# Reshaping a helical minibinder, swap by swap

The starting design is a 91-residue minibinder that lays two helices against its target, a carboxypeptidase regulatory-like domain-containing protein from Planctomycetales.

Target sequence: MSDALKATFRALPLLACMLGAAGCDSGPETAPVSGTVTFRGQPLRFGTVMFQHESGGQPAIGAIQSDGSFQLTTPGLGDGVRVGPQLVRITCFEGNDPNNSQSLGSGEPVLGRTLIPMKYSSFGGSGLTAEVKSGGEPQSFEFDLAP

Starting binder: SDDDEEAEEAIAILRALLYRFQQMLNFKQAQLREELQQYAYFKKALEDDPDDEEVATVLKDKKEQIFYLIRQIRNLMILQEIAREQLRELQ

Computed backbone of the complex, before any changes:
């Protein structure tokens, strides 16, 4: 075994360990997660849902579809959400409306005002949580946002 | 040979790690950009209504998230460089 190859094998466990330090979790169980978001009795037609495991790490994210539905993925871990307790945030800004943001002719849309209460845009302020159960079964969460 | 097979296996592992690190970096950089835009939005909202405790709470949370993301991005970039260096030594 060459010296370069020996050094690589010694560094590989360190690189894997550093994935956790960088907010990546290479070992935890995940489960498929979807759901719906409503506001004032109506489906939210666009926006973003984000789950953050209470221990930190890589958050899961999903775009809200026109029927209010979303499906989450965790970048770097693939499809699904890390099992365990999650803090949740939901954003819906005018500038992210797919029907409106392209009409400005500019390169990047202006964020605009929030279309839901501002508190939902932060993990600490939203008051939204979810428990993702182990076992690999698909799970669905419904978020009915208060005015 | 055994050394050639071990080298190819290590190269494959390093390339997979580099791909995974890049996917995570792309996401965290996009998330950081979003958090900075939202921070600016809520900072203006607080200036327009300084007594809004909900906005103040959101700003505090966004600031903490921004610092956390910056640190995570820096750590991932270091891991990428380590993996790239090792890949160069094997090729």
């Amino acid at each position: 075994m060459s010296d370069a190859l020996k050094a690589t094998f010694r560094a590989l466990p360190l690189l894997a360990c550093m994935l956790g330090a960088a907010g990546c979790d290479s070992g935890p169980e995940t489960a498929p997660v979807s759901g719906t978001v409503t506001f004032r009795g109506q489906p939210l037609r666009f926006g973003t849902v984000m789950f953050q495991h209470e221990s930190g790490g890589q958050p899961a994210i999903g775009a809200i579809q026109s029927d209010g539905s979303f499906q989450l993925t965790t970048p770097g871990l693939g499809d699904g959400v890390r099992v365990g307790p999650q803090l949740v945030r939901i954003t819906c800004f005018e500038g992210n409306d797919p029907n409106n943001s392209q009409s400005l002719g500019s390169g990047e849309p202006v964020l605009g005002r929030t279309l839901i209460p501002m508190k939902y845009s932060s993990f600490g302020g939203s008051g939204l949580t979810a428990e993702v159960k182990s076992g690999g079964e698909p799970q669905s969460f419904e978020f009915d946002l208060a005015p | 040979s055994d050394d050639d097979e071990e080298a190819e296996e290590a190269i494959a592992i390093l390339r997979a790690l580099l791909y995974r690190f890049q996917q995570m970096l792309n996401f965290k950089q996009a998330q950081l950009r979003e958090e900075l835009q939202q921070y600016a939005y809520f900072k203006k909202a607080l200036e327009d209504d300084p007594d809004d405790e909900e906005v103040a709470t959101v700003l505090k949370d966004k600031k903490e998230q921004i610092f956390y993301l910056i640190r995570q991005i820096r750590n991932l970039m270091i891991l990428q460089e380590i993996a790239r260096e090792q890949l160069r030594e094997l090729q």

The binder's chain ends lie along the target's greasy N-terminal helical stretch. Its first helix runs on across the target's Pro75, Arg89 and Phe93, while its second touches the region from Met118 to Gly124. All structures and binding effects here are computed, and none has been measured.

Each variant alters the binder and is compared with the working design, the best found up to that point.

## 1. D61L

Asp61, on the binder's second helix, rests against the target's Gly124. Is D61L predicted to improve binding?

No, it is roughly neutral, so the working design stands. Leucine leans on the target's Ser122 instead, apparently an even trade along this loop.

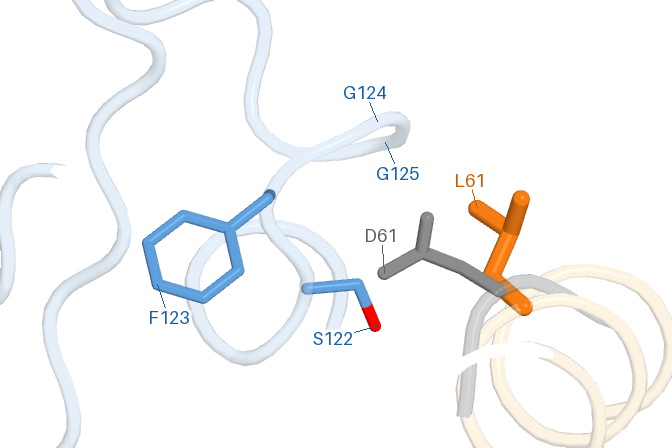
D61L beside the target's Ser122 to Gly125, with the old side chain gray, the new one orange and target residues blue. These views use one predicted model apiece and draw its polar contacts as dashes; the description keeps to bonds found in a majority of the models.

## 2. Q72W

The binder's Gln72, on the second helix, touches the target's Ala22. With Q72W, is modelled binding tightened or loosened?

Loosened, by the look of it, and the swap is dropped. Tryptophan reaches the target's Ala21 as well as Ala22, but such small side chains may offer too little shelter for a large ring.

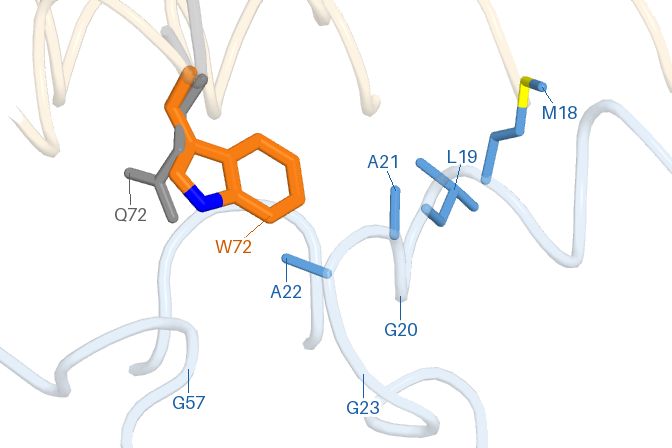
Q72W near the target's Met18 to Gly23 and Gly57.

## 3. E89A

Near the binder's C-terminus, Glu89 only grazes the target's Ala4. Does the E89A variant gain or lose predicted affinity?

Neither, and glutamate stays. Alanine grazes the same residue, which suggests that the long acidic side chain contributes little here.

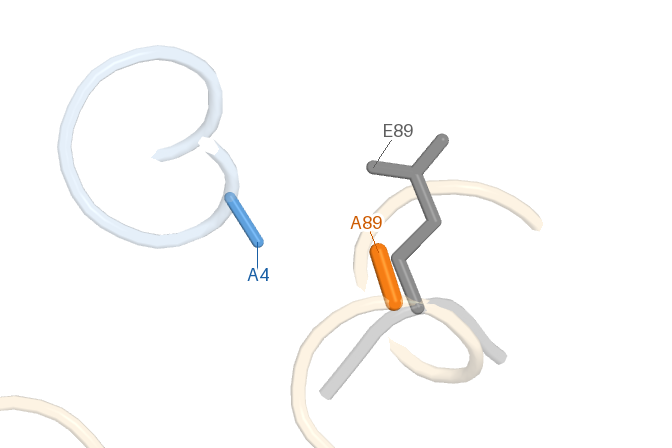
E89A beside the target's Ala4.

## 4. E35N

Glu35, on the binder's first helix, forms a salt bridge with the target's Arg89. Is E35N expected to improve binding, or is it a liability?

It is a serious liability and is discarded. The variant has no reliably predicted placement on the target. Asparagine is shorter and uncharged, so the likely cause is the loss of a charge pair that anchors the binder.

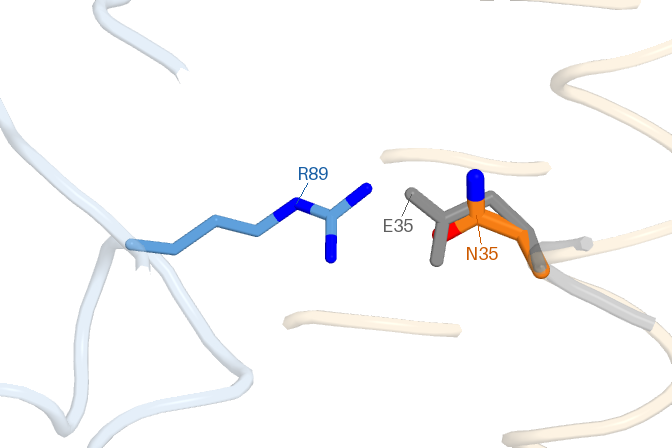
E35N with the target's Arg89.

## 5. I13F + Q31S + F42L + N75V

On the binder's first helix, Ile13 touches the target's Leu12, Gln31 its Met50, and Phe42 its Phe93, Met118 and Ser121. Asn75, on the second helix, meets the target's Ala22. Do these swaps tend to improve or spoil predicted binding?

They seem to do neither, and none is kept. Leu42 holds only the target's Met118, and the other new side chains find no lasting partner. Elsewhere, the binder's Glu34 gains a salt bridge to the target's Arg89. That may offset the losses, but the individual effects cannot be separated.

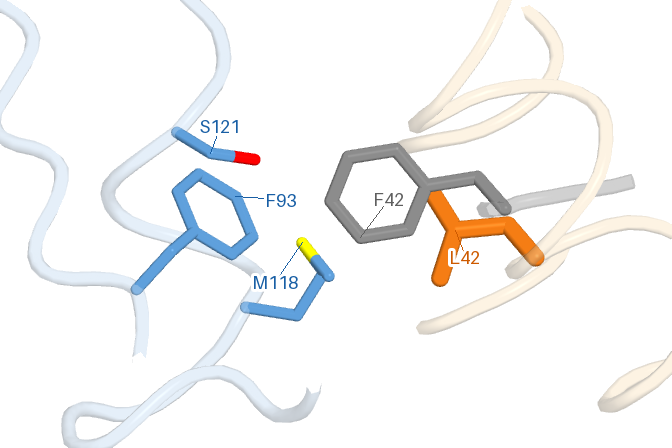
F42L with the target's Phe93, Met118 and Ser121.

## 6. L14Y + E34D + E35R + E89Q

The binder's Leu14, on the first helix, sits against the target's Thr8 and Leu12. Further along, Glu34 brushes the target's Arg89 and Glu35 pairs with it, while the binder's Glu89 skims the target's Ala4. Does this set improve computed binding?

No, it makes it much worse, and the set is dropped. How the variant would sit is uncertain. E35R is the natural suspect, since it turns attraction to Arg89 into repulsion, although the other swaps may share the blame.

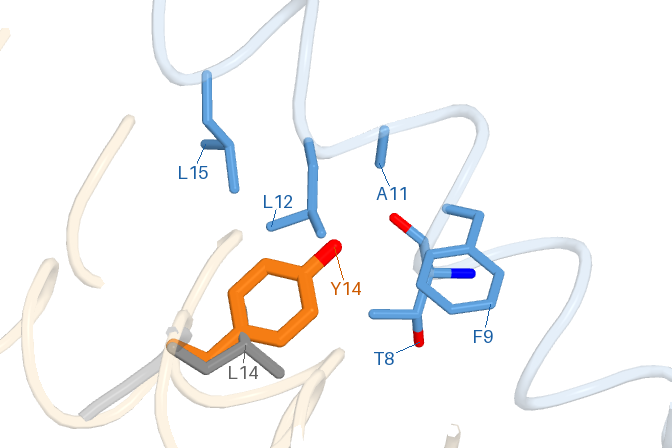
L14Y near the target's Thr8, Leu12 and Leu15, with the variant laid onto the earlier design's pose.

## 7. Q38E

Gln38, about a helical turn beyond Glu35 in the binder, lies against the target's Phe93. With Q38E, is predicted binding tightened or loosened?

Tightened, by the look of it, and this becomes the working design. Glutamate keeps the Phe93 contact and adds a salt bridge to the target's Arg89. It is nearly the same shape as glutamine, so it probably supplies a useful charge without upsetting the fit.

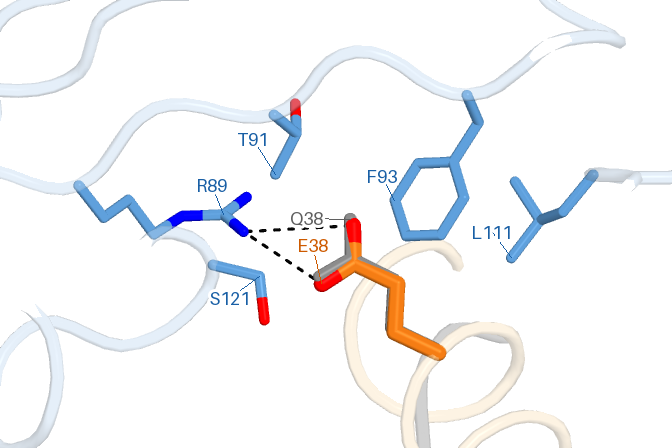
Q38E among the target's Arg89, Thr91 and Phe93.

## 8. K28Y + D52N + Y68F + L76Y

The binder's Lys28, on the first helix, hydrogen-bonds to the target's Gln58, and Tyr68, on the second, to the backbone of the target's Gly57. The binder's Asp52, in the connecting loop, and Leu76, on the second helix, currently have no regular partner. Does this variant gain or lose predicted affinity?

It gains affinity, and all four swaps enter the working design. Tyr28 keeps the hydrogen bond to Gln58 and also lies against it. Phe68 gives up its hydrogen bond but covers the target's Gly57, Gln58 and Pro59. Tyr76 bonds to the backbone of the target's Ala22, while Asn52 remains unengaged. Aromatic rings around the Gln58 loop plausibly help, but no single swap can take the credit.

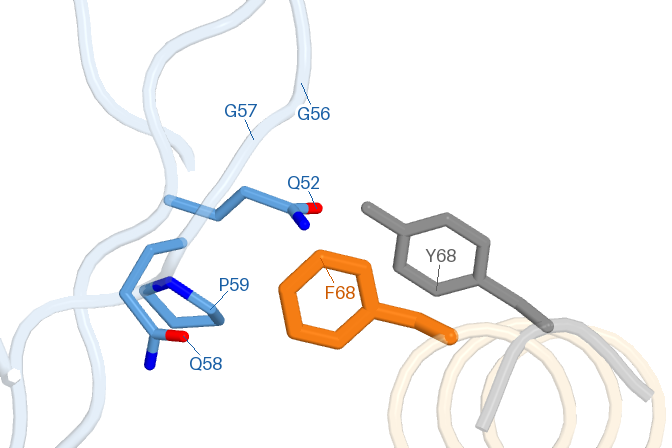
Y68F near the target's Gln52 and Gly56 to Pro59.

## 9. E35L

The binder's Glu35 still forms its salt bridge with the target's Arg89. Does E35L improve modelled binding, or is it a liability?

It is a major liability, so Glu35 stays. Leucine scarcely reaches Arg89, and a salt bridge from the binder's Glu38 does not make up the difference. Both a polar and a greasy replacement have now fared badly, which points to a need for negative charge at this position.

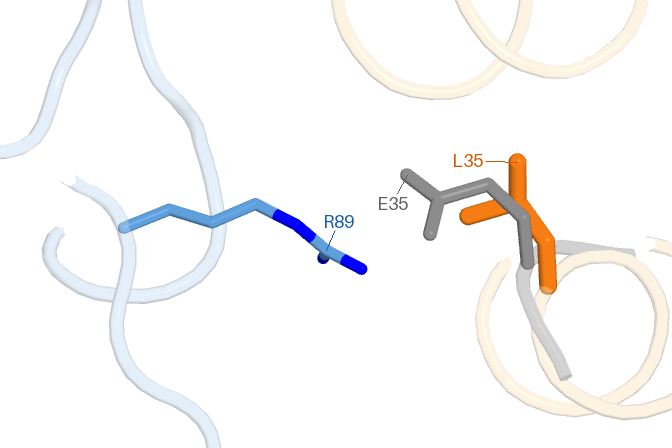
E35L with the target's Arg89.

## 10. A10L

Ala10, early in the binder's first helix, just brushes the target's Thr8. Does A10L tend to improve or spoil predicted binding?

It seems to do neither and is not adopted. Leucine does settle against the target's Thr8 and Leu15, but the extra hydrophobic contact brings no clear benefit.

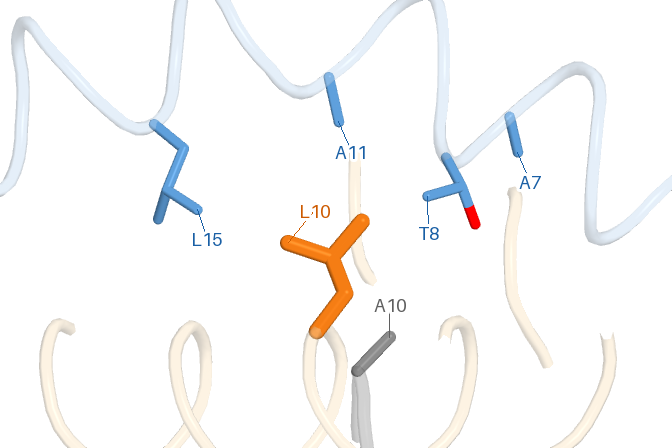
A10L near the target's Ala7, Thr8, Ala11 and Leu15.

## 11. R20I

Arg20, on the binder's first helix, now makes only glancing contact with the target's Gly76. Is R20I expected to improve binding?

No, it is roughly neutral, and arginine remains. Isoleucine has no consistent contact with the target, and there was probably little to lose.

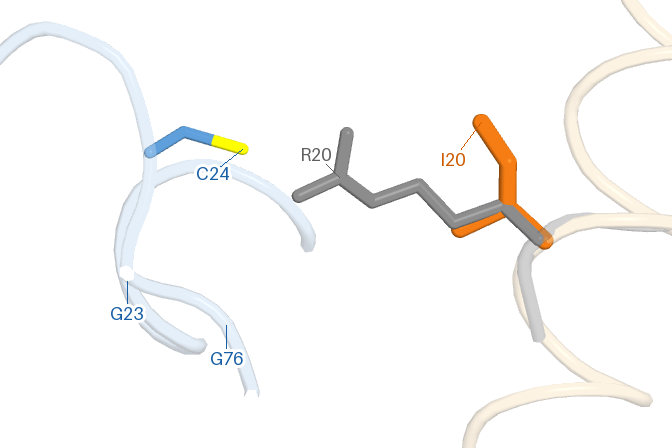
R20I near the target's Gly23, Cys24 and Gly76.

## 12. E89D

The binder's Glu89 lightly touches the target's Ala4 and Ala7. With E89D, is computed binding tightened or loosened?

Seemingly neither, so the working design is unchanged. The shorter aspartate drops out of regular contact. As with alanine, the result suggests a position on the fringe of the interface.

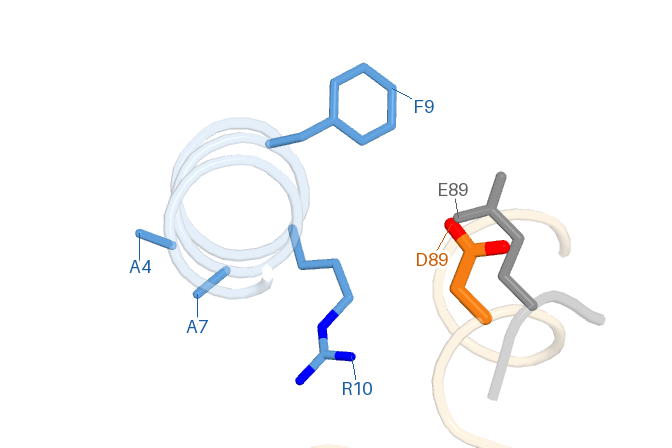
E89D near the target's Ala4, Ala7, Phe9 and Arg10.

## 13. F42L

Phe42, late in the binder's first helix, nestles against the target's Phe93, Met118 and Ser121. Does the F42L variant gain or lose predicted affinity?

It loses a great deal and is set aside. Leucine retains only Met118, and the binder's neighbouring Tyr41 shifts from the target's Thr114 to Gly112, losing its backbone hydrogen bond to Thr114. The ring probably fills this patch in a way leucine cannot. The same swap was tolerated in variant 5, where accompanying swaps or the different parent design may have hidden its cost.

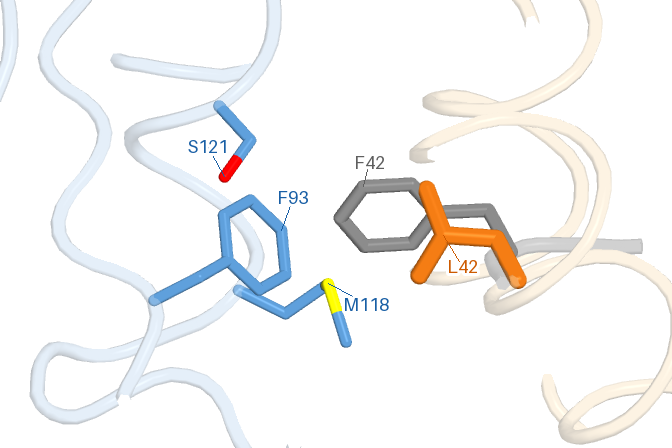
F42L alongside the target's Phe93, Met118 and Ser121.

## 14. F27Y

Phe27, midway along the binder's first helix, contacts the target's Ile61 and Pro75. Is F27Y predicted to improve binding, or is it a liability?

It improves binding and joins the working design. Tyrosine stays on Pro75, leaves Ile61 and shows no new hydrogen bond to the target. The contacts do not explain the gain.

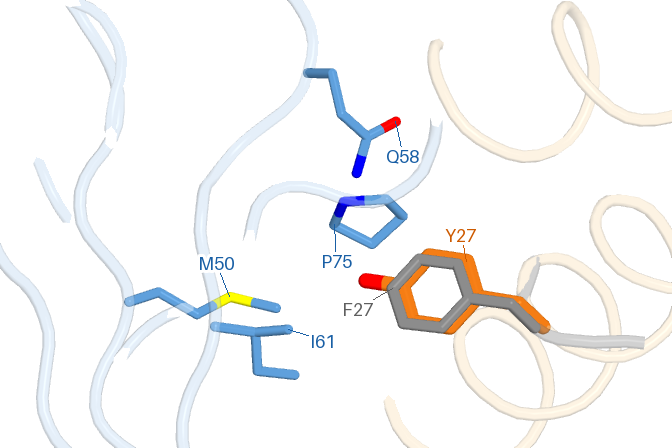
F27Y among the target's Met50, Gln58, Ile61 and Pro75.

## 15. D3E

Asp3, at the start of the binder's first helix, rests on the target's Leu5. Does D3E tend to improve or spoil modelled binding?

It seems to do neither, and aspartate stays. Glutamate only skims the target's Ser2 and Leu5, suggesting that little depends on the length of this acid.

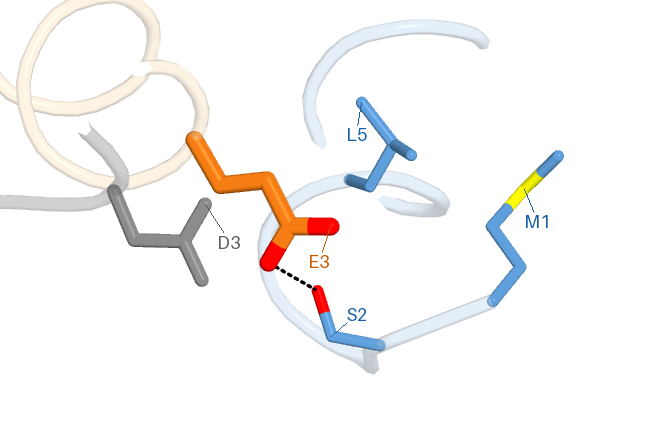
D3E near the target's Met1, Ser2 and Leu5.

## 16. R20K

In the current working design, the binder's Arg20 has no persistent contact with the target. Does R20K improve predicted binding?

No, it is roughly neutral and is not carried forward. Lysine just reaches the target's Gly76. Keeping the charge here and removing it with isoleucine give similar results, so the charge appears unimportant.

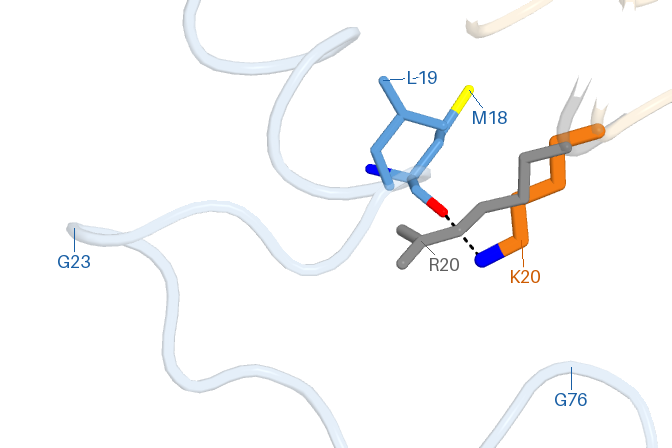
R20K near the target's Met18, Leu19, Gly23 and Gly76.

## 17. T57I

Thr57, on the binder's second helix, grazes the target's Ser122 and Gly125. With T57I, is expected binding tightened or loosened?

Seemingly neither, so threonine remains. Isoleucine also brushes the target's Gly124, but every touch is faint. A loop of serine and glycine probably gives a greasy side chain little to grip.

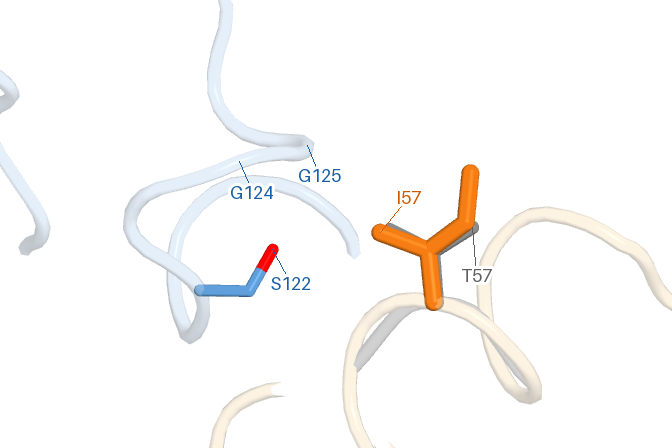
T57I beside the target's Ser122, Gly124 and Gly125.

## 18. Q31V + Q37F + E38F + V58T

On the binder's first helix, Gln31 skims the target's Met50 and Ile61, Gln37 skims its Pro109 and Leu111, and Glu38 lies on its Phe93. The binder's Val58, on the second helix, sits against the target's Ser121 and Ser122. Does this variant gain or lose predicted affinity?

It loses heavily, and the swaps are dropped. Both new rings contact the target's Phe93, Thr114 and Met118, while the binder's Tyr41 loses the target's Phe93 and Arg113. Val31 has no lasting partner, and Thr58 only grazes the target's Ser122. Crowding of an occupied patch and removal of the acid at position 38 are plausible causes, though neither is tested alone.

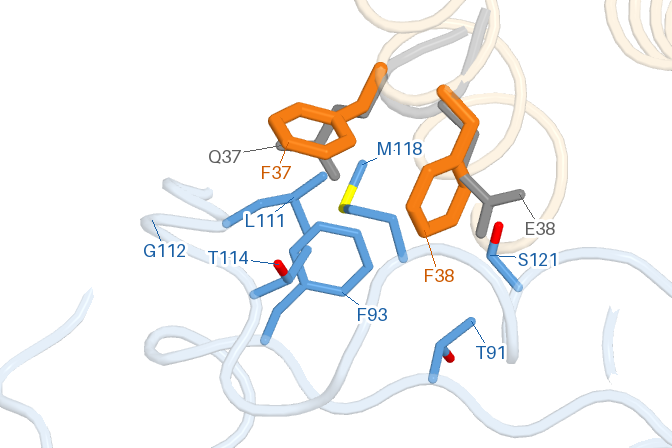
E38F and Q37F near the target's Phe93, Thr114 and Met118, with the old binder laid onto the new pose.

## The final design

The best design overall is variant 14, which carries F27Y + K28Y + Q38E + D52N + Y68F + L76Y. It is predicted to bind far better than the starting design, and its interface is modelled with confidence.

Final binder: SDDDEEAEEAIAILRALLYRFQQMLNYYQAQLREELQEYAYFKKALEDDPDNEEVATVLKDKKEQIFFLIRQIRNYMILQEIAREQLRELQ

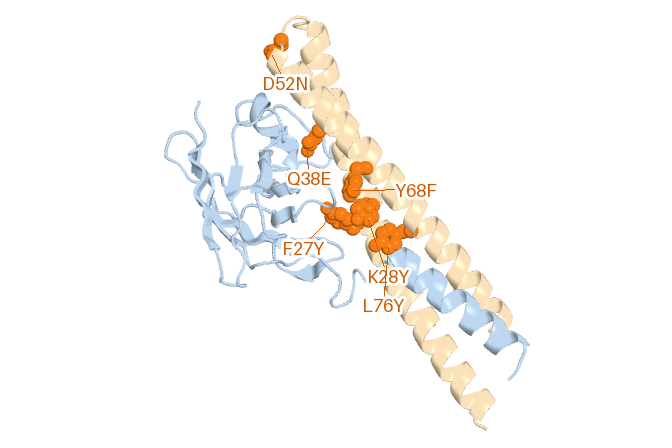
The final complex, with the target pale blue, the binder pale orange and side chains that differ from the start as orange spheres.

## What this target wants

Above all, the predictions favor negative charge facing the target's Arg89. The binder's Glu35 supplies the salt bridge, and every variant that replaces it fares much worse. Glutamate is also preferred to glutamine at binder position 38, although in the final model it rests on the target's Phe93 without a bridge of its own.

Next door, they favor an aromatic ring at binder position 42, sharing the target's Phe93 and Met118 with the binder's Tyr41. They also favor tyrosine at position 27, against the target's Pro75. The binder's Tyr28 and Phe68 cover the target's Gly57 to Pro59 loop, but their support comes only from a group of swaps.

The binder's Leu79, Ile82 and Leu90 line the target's N-terminal stretch, though their importance is untested. Binder positions 3, 10, 20, 57, 61 and 89 are indifferent to the single swaps tried.

The predictions argue against removing the charge at binder position 35, shrinking Phe42 or placing tryptophan at 72. More tentatively, they disfavor crowding extra rings into positions 37 and 38: touching more of this target does not by itself improve predicted binding.